# Nanobody edits against a Heliomicrobium HPt domain-containing protein

The nanobody covered a mostly helical surface of an HPt domain-containing protein from Heliomicrobium, where leucine, methionine and phenylalanine side chains lay among polar and charged residues. All structures and binding outcomes described here were computed, and none was measured.

Target sequence: MSFVLSEAAASLMLTPEEFREALAIFFEEAENTLAGIDEALPNGDGKALKALLHDLKGSAFNFRVDDVGEMARSLEACALSGDLEQICRELPNLRGELARIKALVDL

Starting nanobody: QVQLVESGGGLVQAGGSLRLSCAASGISISSSLMAWYRQDPGKQRALVARINLKGNAGYDDSVKGRFTISRDNAKNTVHLQMNSLKPEDTAVYYCNALDLSTVKDYWGQGTQVTVSS

Backbone model:
Amino acid sequence: MSFVLSEAAASLMLTPEEFREALAIFFEEAENTLAGIDEALPNGDGKALKALLHDLKGSAFNFRVDDVGEMARSLEACALSGDLEQICRELPNLRGELARIKALVDL
Amino acid sequence: QVQLVESGGGLVQAGGSLRLSCAASGISISSSLMAWYRQDPGKQRALVARINLKGNAGYDDSVKGRFTISRDNAKNTVHLQMNSLKPEDTAVYYCNALDLSTVKDYWGQGTQVTVSS
């Protein structure tokens, strides 16, 4: 389940450098999504939370950031069931994994 | 809205050929990884062929030497030339675009390919 840059890039038929460029866009979009989640949580906006987590899940799996994808899937289910406390509790783990991968690829 | 429309499927005898086409609108495929997948009933979609932005292609082992993926960025289309078709190639074939500029992917509706013995 660990992210390996060269394997992820090869699965998309990209060089590691081409893939890093795409990952930079992914991380920028993920940061925007996280900002939206930070806004939606205090308002209890489960519909917005579900949509944001669904988008993050899709893009994470597309770019082989699978641990984030699985976390987003789990939190999307929490948004559907209204368990906002679980989202608050687990969101730091998701942020941590994003930060770890970003550092790993020098972004 | 982004739309991928597959065409060219149908019924063909084993050993025959088909050429699938995927016409994209709402995006320029020049910034996308393009792929063909196929799906048997009750199974997950399986990658058949992928072509990167530079035109380099990769294939599933079961179709190497028989199938060729190509892209025409000027016409905004992708093709799958399928030669020496076998009954086990029978499936619904889907076009997929992963747009690297937005990190979003898109799917077509699928086209049926049926290979009779």

Numbering runs sequentially along each chain rather than following an antibody scheme. In the starting model, the binder's CDR1 and CDR2 met the target around L12, M13, L14 and E18, while CDR3 lay across target I25, F26, E29, S59, N62 and F63. Each variant was made from, and compared with, the best design so far, called the incumbent. All edits were in the binder.

## 1. D105E

The predicted effect of D105E was positive, and the edit was kept. This CDR3 residue only grazed target N62, both before and after. Glutamate carries the same charge with a longer reach, but the contacts did not explain the gain.

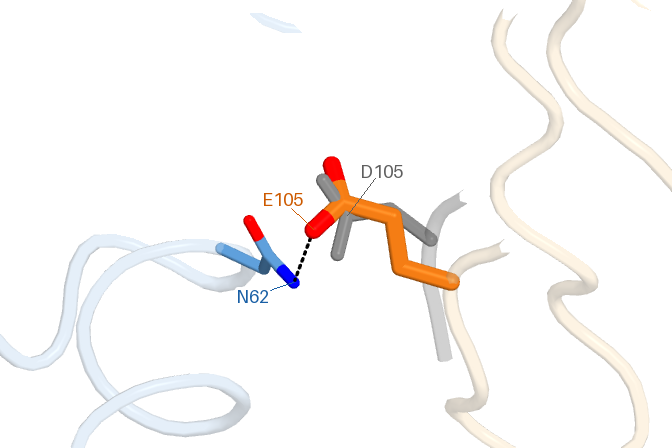
D105E beside target N62, with the old side chain in gray, the new one in orange and target residues in blue. In every panel, a dashed line is a polar contact in that particular model; some don't hold up in repeat predictions, and the text doesn't count them.

## 2. L100M

L100M was predicted to bind worse. In the incumbent, this CDR3 leucine rested against target L14 and F63, whereas methionine held only F63. An unbranched, flexible chain probably spanned these hydrophobic residues less well.

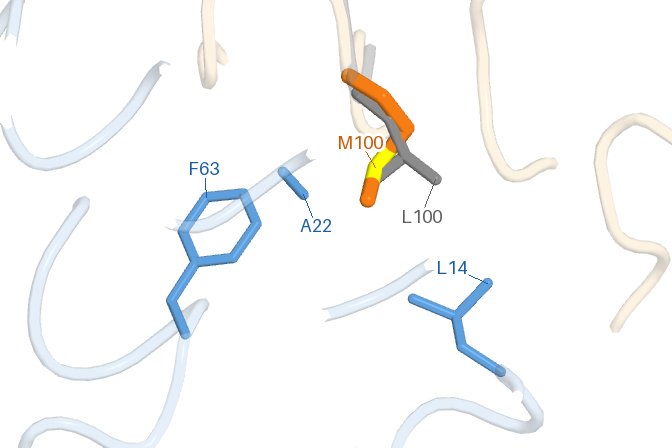
L100M with target L14, A22 and F63.

## 3. L98M/E105R

For L98M/E105R the predicted effect was strongly negative, and the complex could not be modelled reliably. Binder L98 in CDR3 had lain against target N62 and F63, with E105 at the edge of N62. Either the reshaped hydrophobic side chain or the charge reversal could have been responsible.

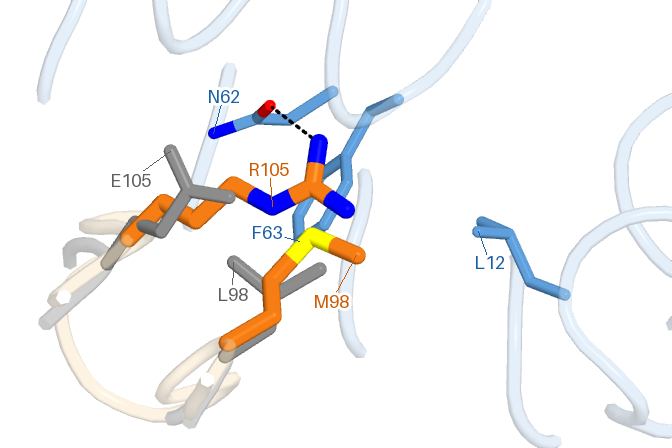
L98M/E105R with target L12, N62 and F63.

## 4. L98N/T102V

L98N/T102V was predicted to bind much worse, with no dependable binding arrangement. Asparagine put a polar amide where leucine had covered target F63. Valine removed the hydroxyl of T102, a CDR3 residue that had skimmed target I25 and E29. Losing the hydrophobic cover was a plausible cause, although the edits were not separated.

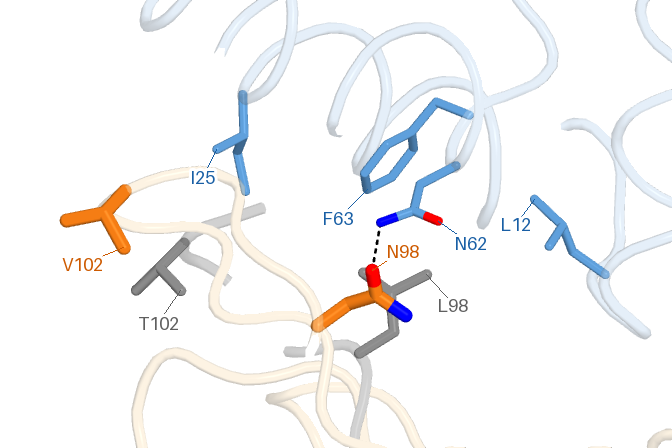
L98N/T102V with target L12, I25, N62 and F63.

## 5. T102Y

T102Y alone had a large negative predicted effect and left the nanobody's placement uncertain. Since threonine had made only marginal contact with target I25 and E29, the bulky ring may have crowded the interface or disturbed the shape of CDR3.

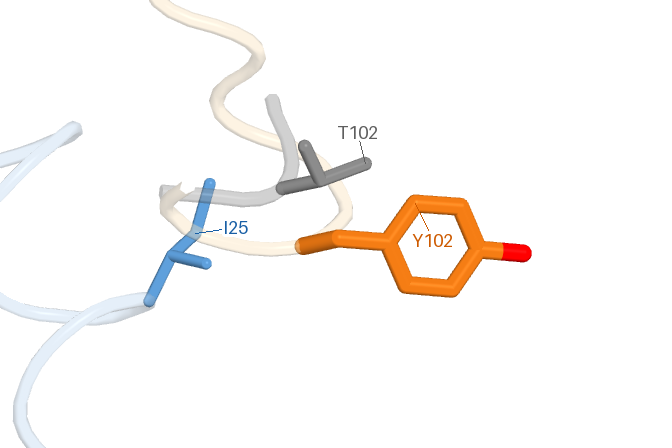
T102Y beside target I25.

## 6. A57R/L98I

The A57R/L98I variant was predicted to bind worse. In CDR2, A57 had brushed target M13, and arginine found no stable partner. Isoleucine at 98 kept target F63 but lost N62. Every variant replacing L98 fared worse, suggesting that leucine's shape mattered, though each also carried a second edit.

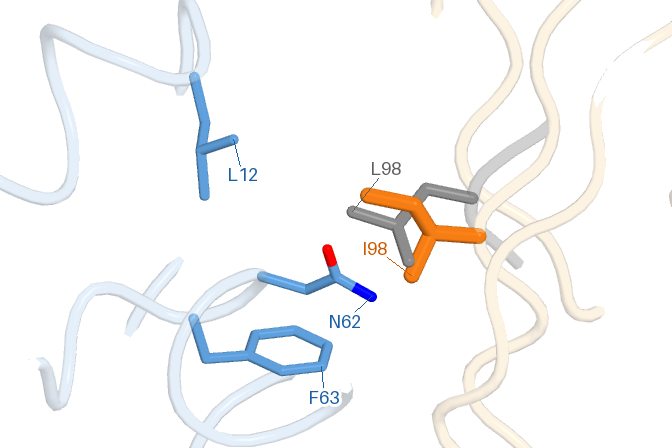
L98I with target L12, N62 and F63.

## 7. K54P

The predicted effect of K54P was negative. This CDR2 lysine had formed a salt bridge with target E18, while proline made no lasting contact. Closer contact between binder E105 and target N62 did not compensate. Position 54 appeared to need a polar partner for E18, and proline may also have strained the loop.

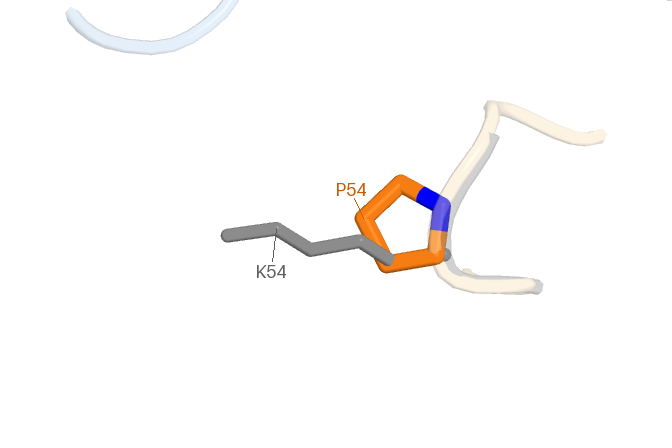
K54P, with the old binder laid onto the new pose and no target residue close enough to be drawn.

## 8. G58E

G58E was predicted to bind much better and became the incumbent. Glycine in CDR2 had scarcely reached target M13, but glutamate settled against it, presumably through the nonpolar part of its side chain. The gain came despite the loss of a hydrogen bond from binder R50 to the backbone of target S11.

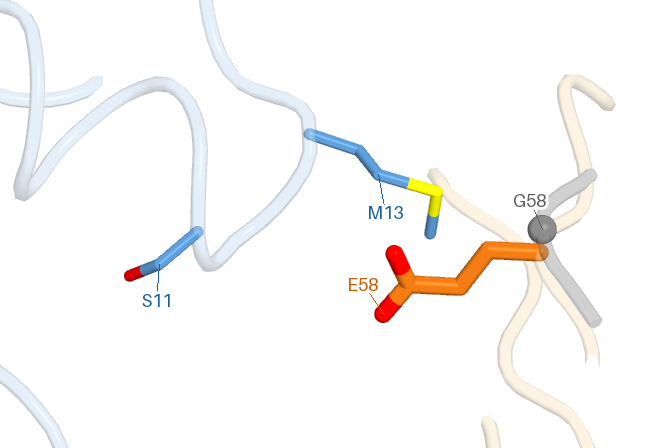
G58E with target S11 and M13.

## 9. L100F/V103A

L100F/V103A had a positive predicted effect, and both CDR3 edits were carried forward. Phenylalanine retained target L14 and F63 and extended to L12 and A22. Alanine kept target F26 and F63 but withdrew from I25 and E29. Elsewhere, binder L33 gained contact with target M13, and R50 recovered its bond to S11. The ring may have filled the hydrophobic patch while alanine made room, but neither edit was tested alone.

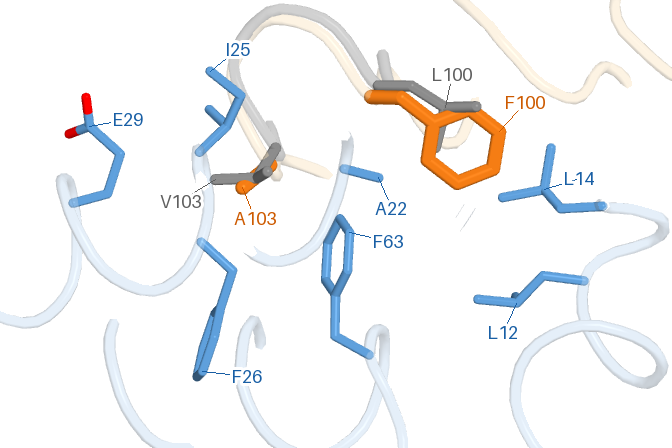
L100F/V103A with target L12, L14, A22, I25, F26, E29 and F63.

## 10. R50K

R50K was predicted to bind far worse. Like arginine, lysine at this CDR2 position bonded to the backbone of target S11 and lay against M13, and it even avoided the close approach to the like-charged target R64. However, binder L33 lost M13. Arginine's broad guanidinium group may have organized this region, although the contact changes were small for so large a decline.

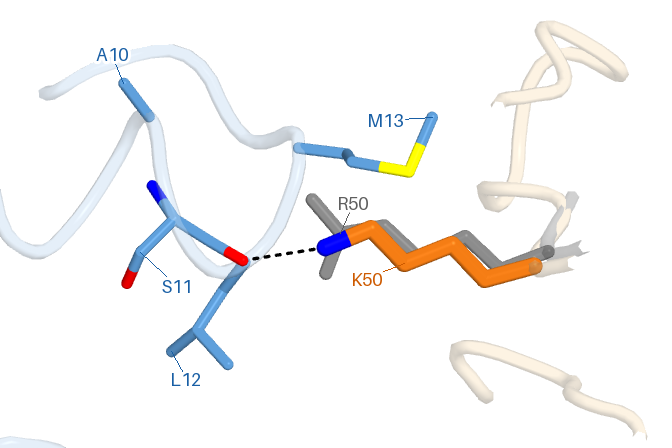
R50K with target A10, S11, L12 and M13.

## 11. K54H/N56D

The predicted effect of K54H/N56D was positive, making this variant the incumbent. Histidine replaced the salt bridge to target E18 with a hydrogen bond and close side-chain contact. Residue 56, also in CDR2, stayed at the fringe of target M13, while binder K104 gained a salt bridge to target E29. A snugger fit at E18 may have helped, but the credit could not be divided.

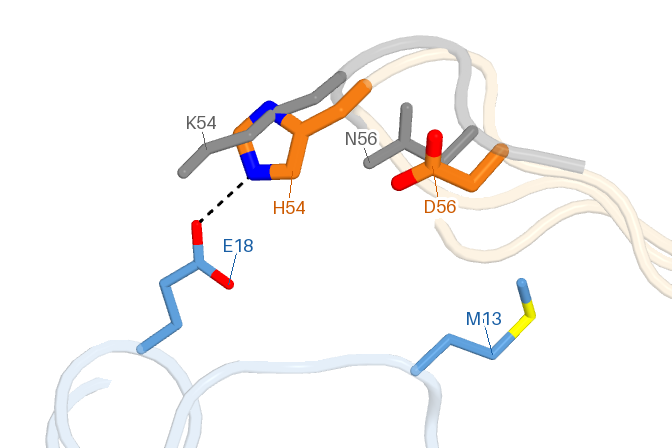
K54H/N56D with target M13 and E18.

## 12. D56E

D56E was predicted to bind about as well as the incumbent, which was retained. Both acids made only glancing contact with target M13, so the added length apparently offered nothing.

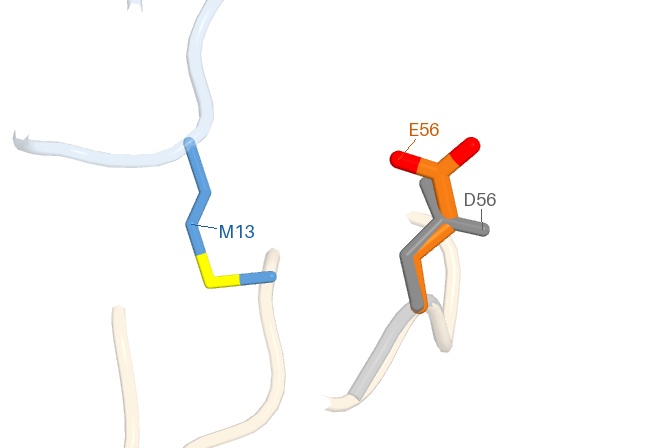
D56E beside target M13.

## 13. L33F

For L33F the predicted effect was strongly negative, and no trustworthy complex emerged. This CDR1 leucine had fitted against target L12 and M13. Phenylalanine is also hydrophobic, but its larger, rigid ring probably exceeded the available space.

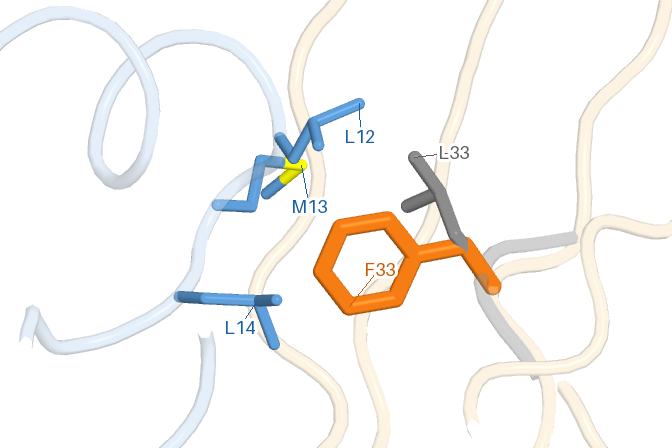
L33F with target L12, M13 and L14, the variant laid onto the earlier design's pose.

## 14. S101V

S101V was predicted to bind worse. Serine and valine at this CDR3 position both only skirted target I25. Binder K104 lost its salt bridge to target E29, and E105 exchanged its hydrogen bond to target N62 for simple contact. The branched side chain may have constrained the loop unfavorably.

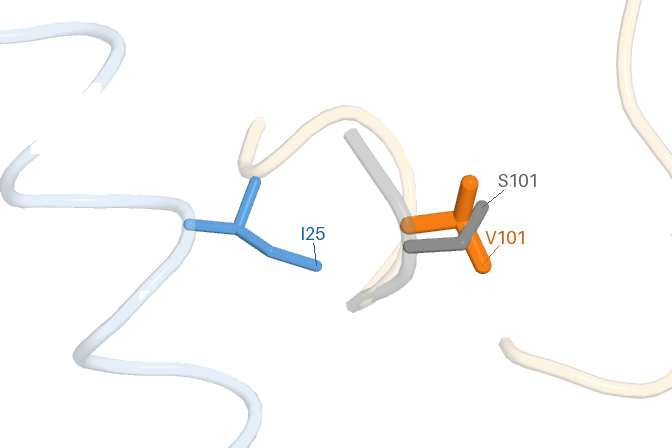
S101V beside target I25.

## 15. H54K/F100L

Restoring two starting residues in H54K/F100L had a negative predicted effect. Lysine re-formed its salt bridge with target E18, leucine kept target L14, A22 and F63 but lost L12, and binder R50 lost its bond to target S11. This supported H54 and F100 as a pair without establishing which mattered more.

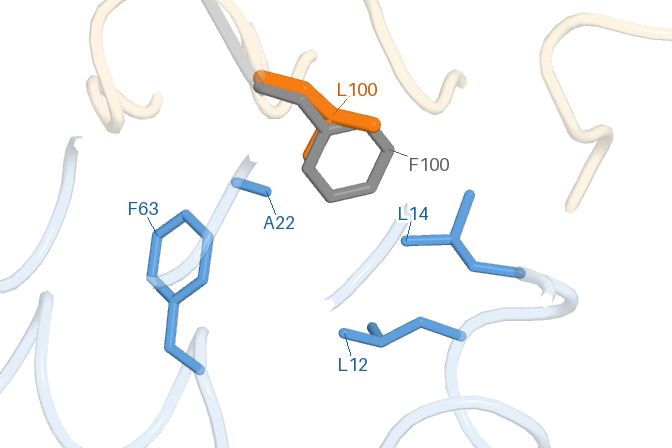
F100L with target L12, L14, A22 and F63.

## 16. D56S

The predicted effect of D56S was neutral, and D56 stayed. Serine remained at the margin of target M13, so negative charge seemed dispensable here. This pointed toward H54 as the source of the gain in variant 11, without proving it.

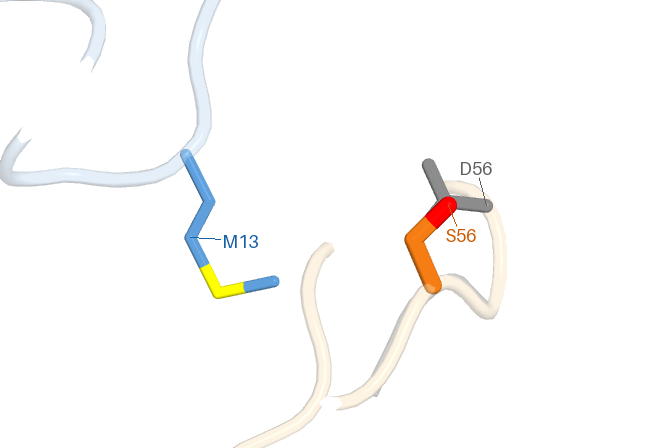
D56S beside target M13.

## 17. S101G

S101G left predicted binding essentially unchanged and was not adopted. Glycine stayed on the periphery of target I25, and the binder lost the same K104 salt bridge and E105 hydrogen bond as with valine. Those losses alone therefore could not explain valine's penalty, which more likely reflected its bulk or branching.

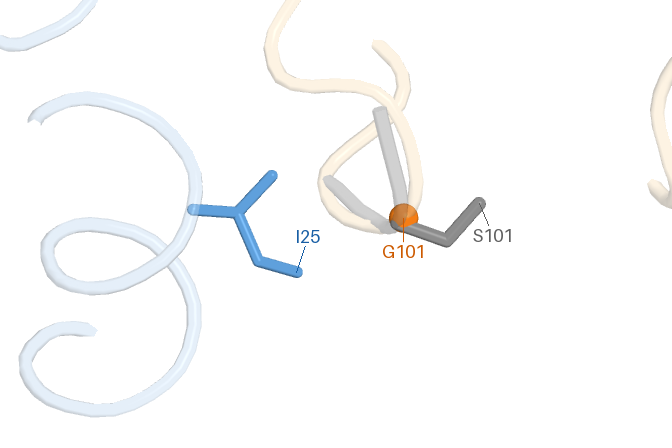
S101G beside target I25.

## 18. L53Y/E58Y

L53Y/E58Y was predicted to bind much worse. In CDR2, Y53 pressed against target L14 and E18, which leucine had hardly reached, and Y58 maintained contact with target M13. Binder R50 lost its bond to target S11, but that had also happened in the favorable variant 8. The contacts gave no clear explanation, though the rings may have crowded the loop or the charge of E58 may have mattered.

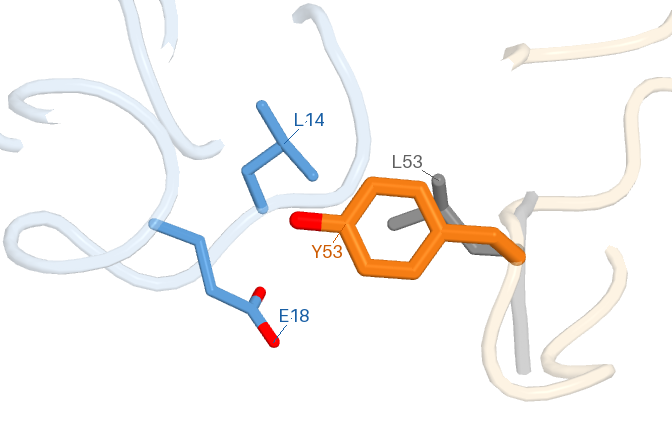
L53Y with target L14 and E18.

## The resulting design

The best design overall was variant 11, which carried K54H/N56D/G58E/L100F/V103A/D105E. It was predicted to bind far better than the starting nanobody, and its interface was modelled with confidence.

Final nanobody: QVQLVESGGGLVQAGGSLRLSCAASGISISSSLMAWYRQDPGKQRALVARINLHGDAEYDDSVKGRFTISRDNAKNTVHLQMNSLKPEDTAVYYCNALDFSTAKEYWGQGTQVTVSS

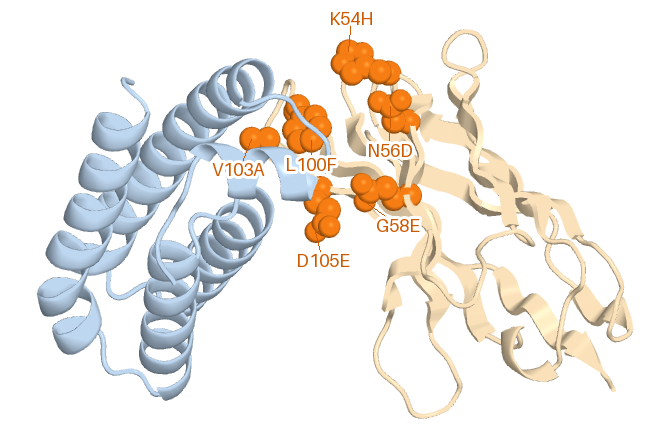
The whole final complex, with the target in pale blue, the binder in pale orange and side chains that differ from the start as orange spheres.

## What the predictions favored

The predictions favored closely fitted cover of the target's hydrophobic surface. In CDR3, that meant leucine at 98 against target N62 and F63, phenylalanine at 100 spanning target L12, L14, A22 and F63, and an accompanying small alanine at 103 beside target I25, F26 and F63.

Around target M13, they favored binder leucine at 33, arginine at 50 and glutamate at 58, with the unedited N52 hydrogen-bonding to the M13 backbone. At the polar margins, the preferred design offered histidine at 54 to target E18 and glutamate at 105 to target N62. Binder K104 paired with target E29, though that salt bridge appeared dispensable. Position 56 accepted aspartate, glutamate or serine, and position 101 accepted serine or glycine.

The edits to avoid were aromatic rings at 33 or 102, tyrosines at 53 and 58 together, proline at 54, valine at 101, methionine at 100 and lysine at 50. Neither added bulk nor chemical similarity guaranteed good predicted binding, which seemed to depend on the shape of each side chain fitting its site.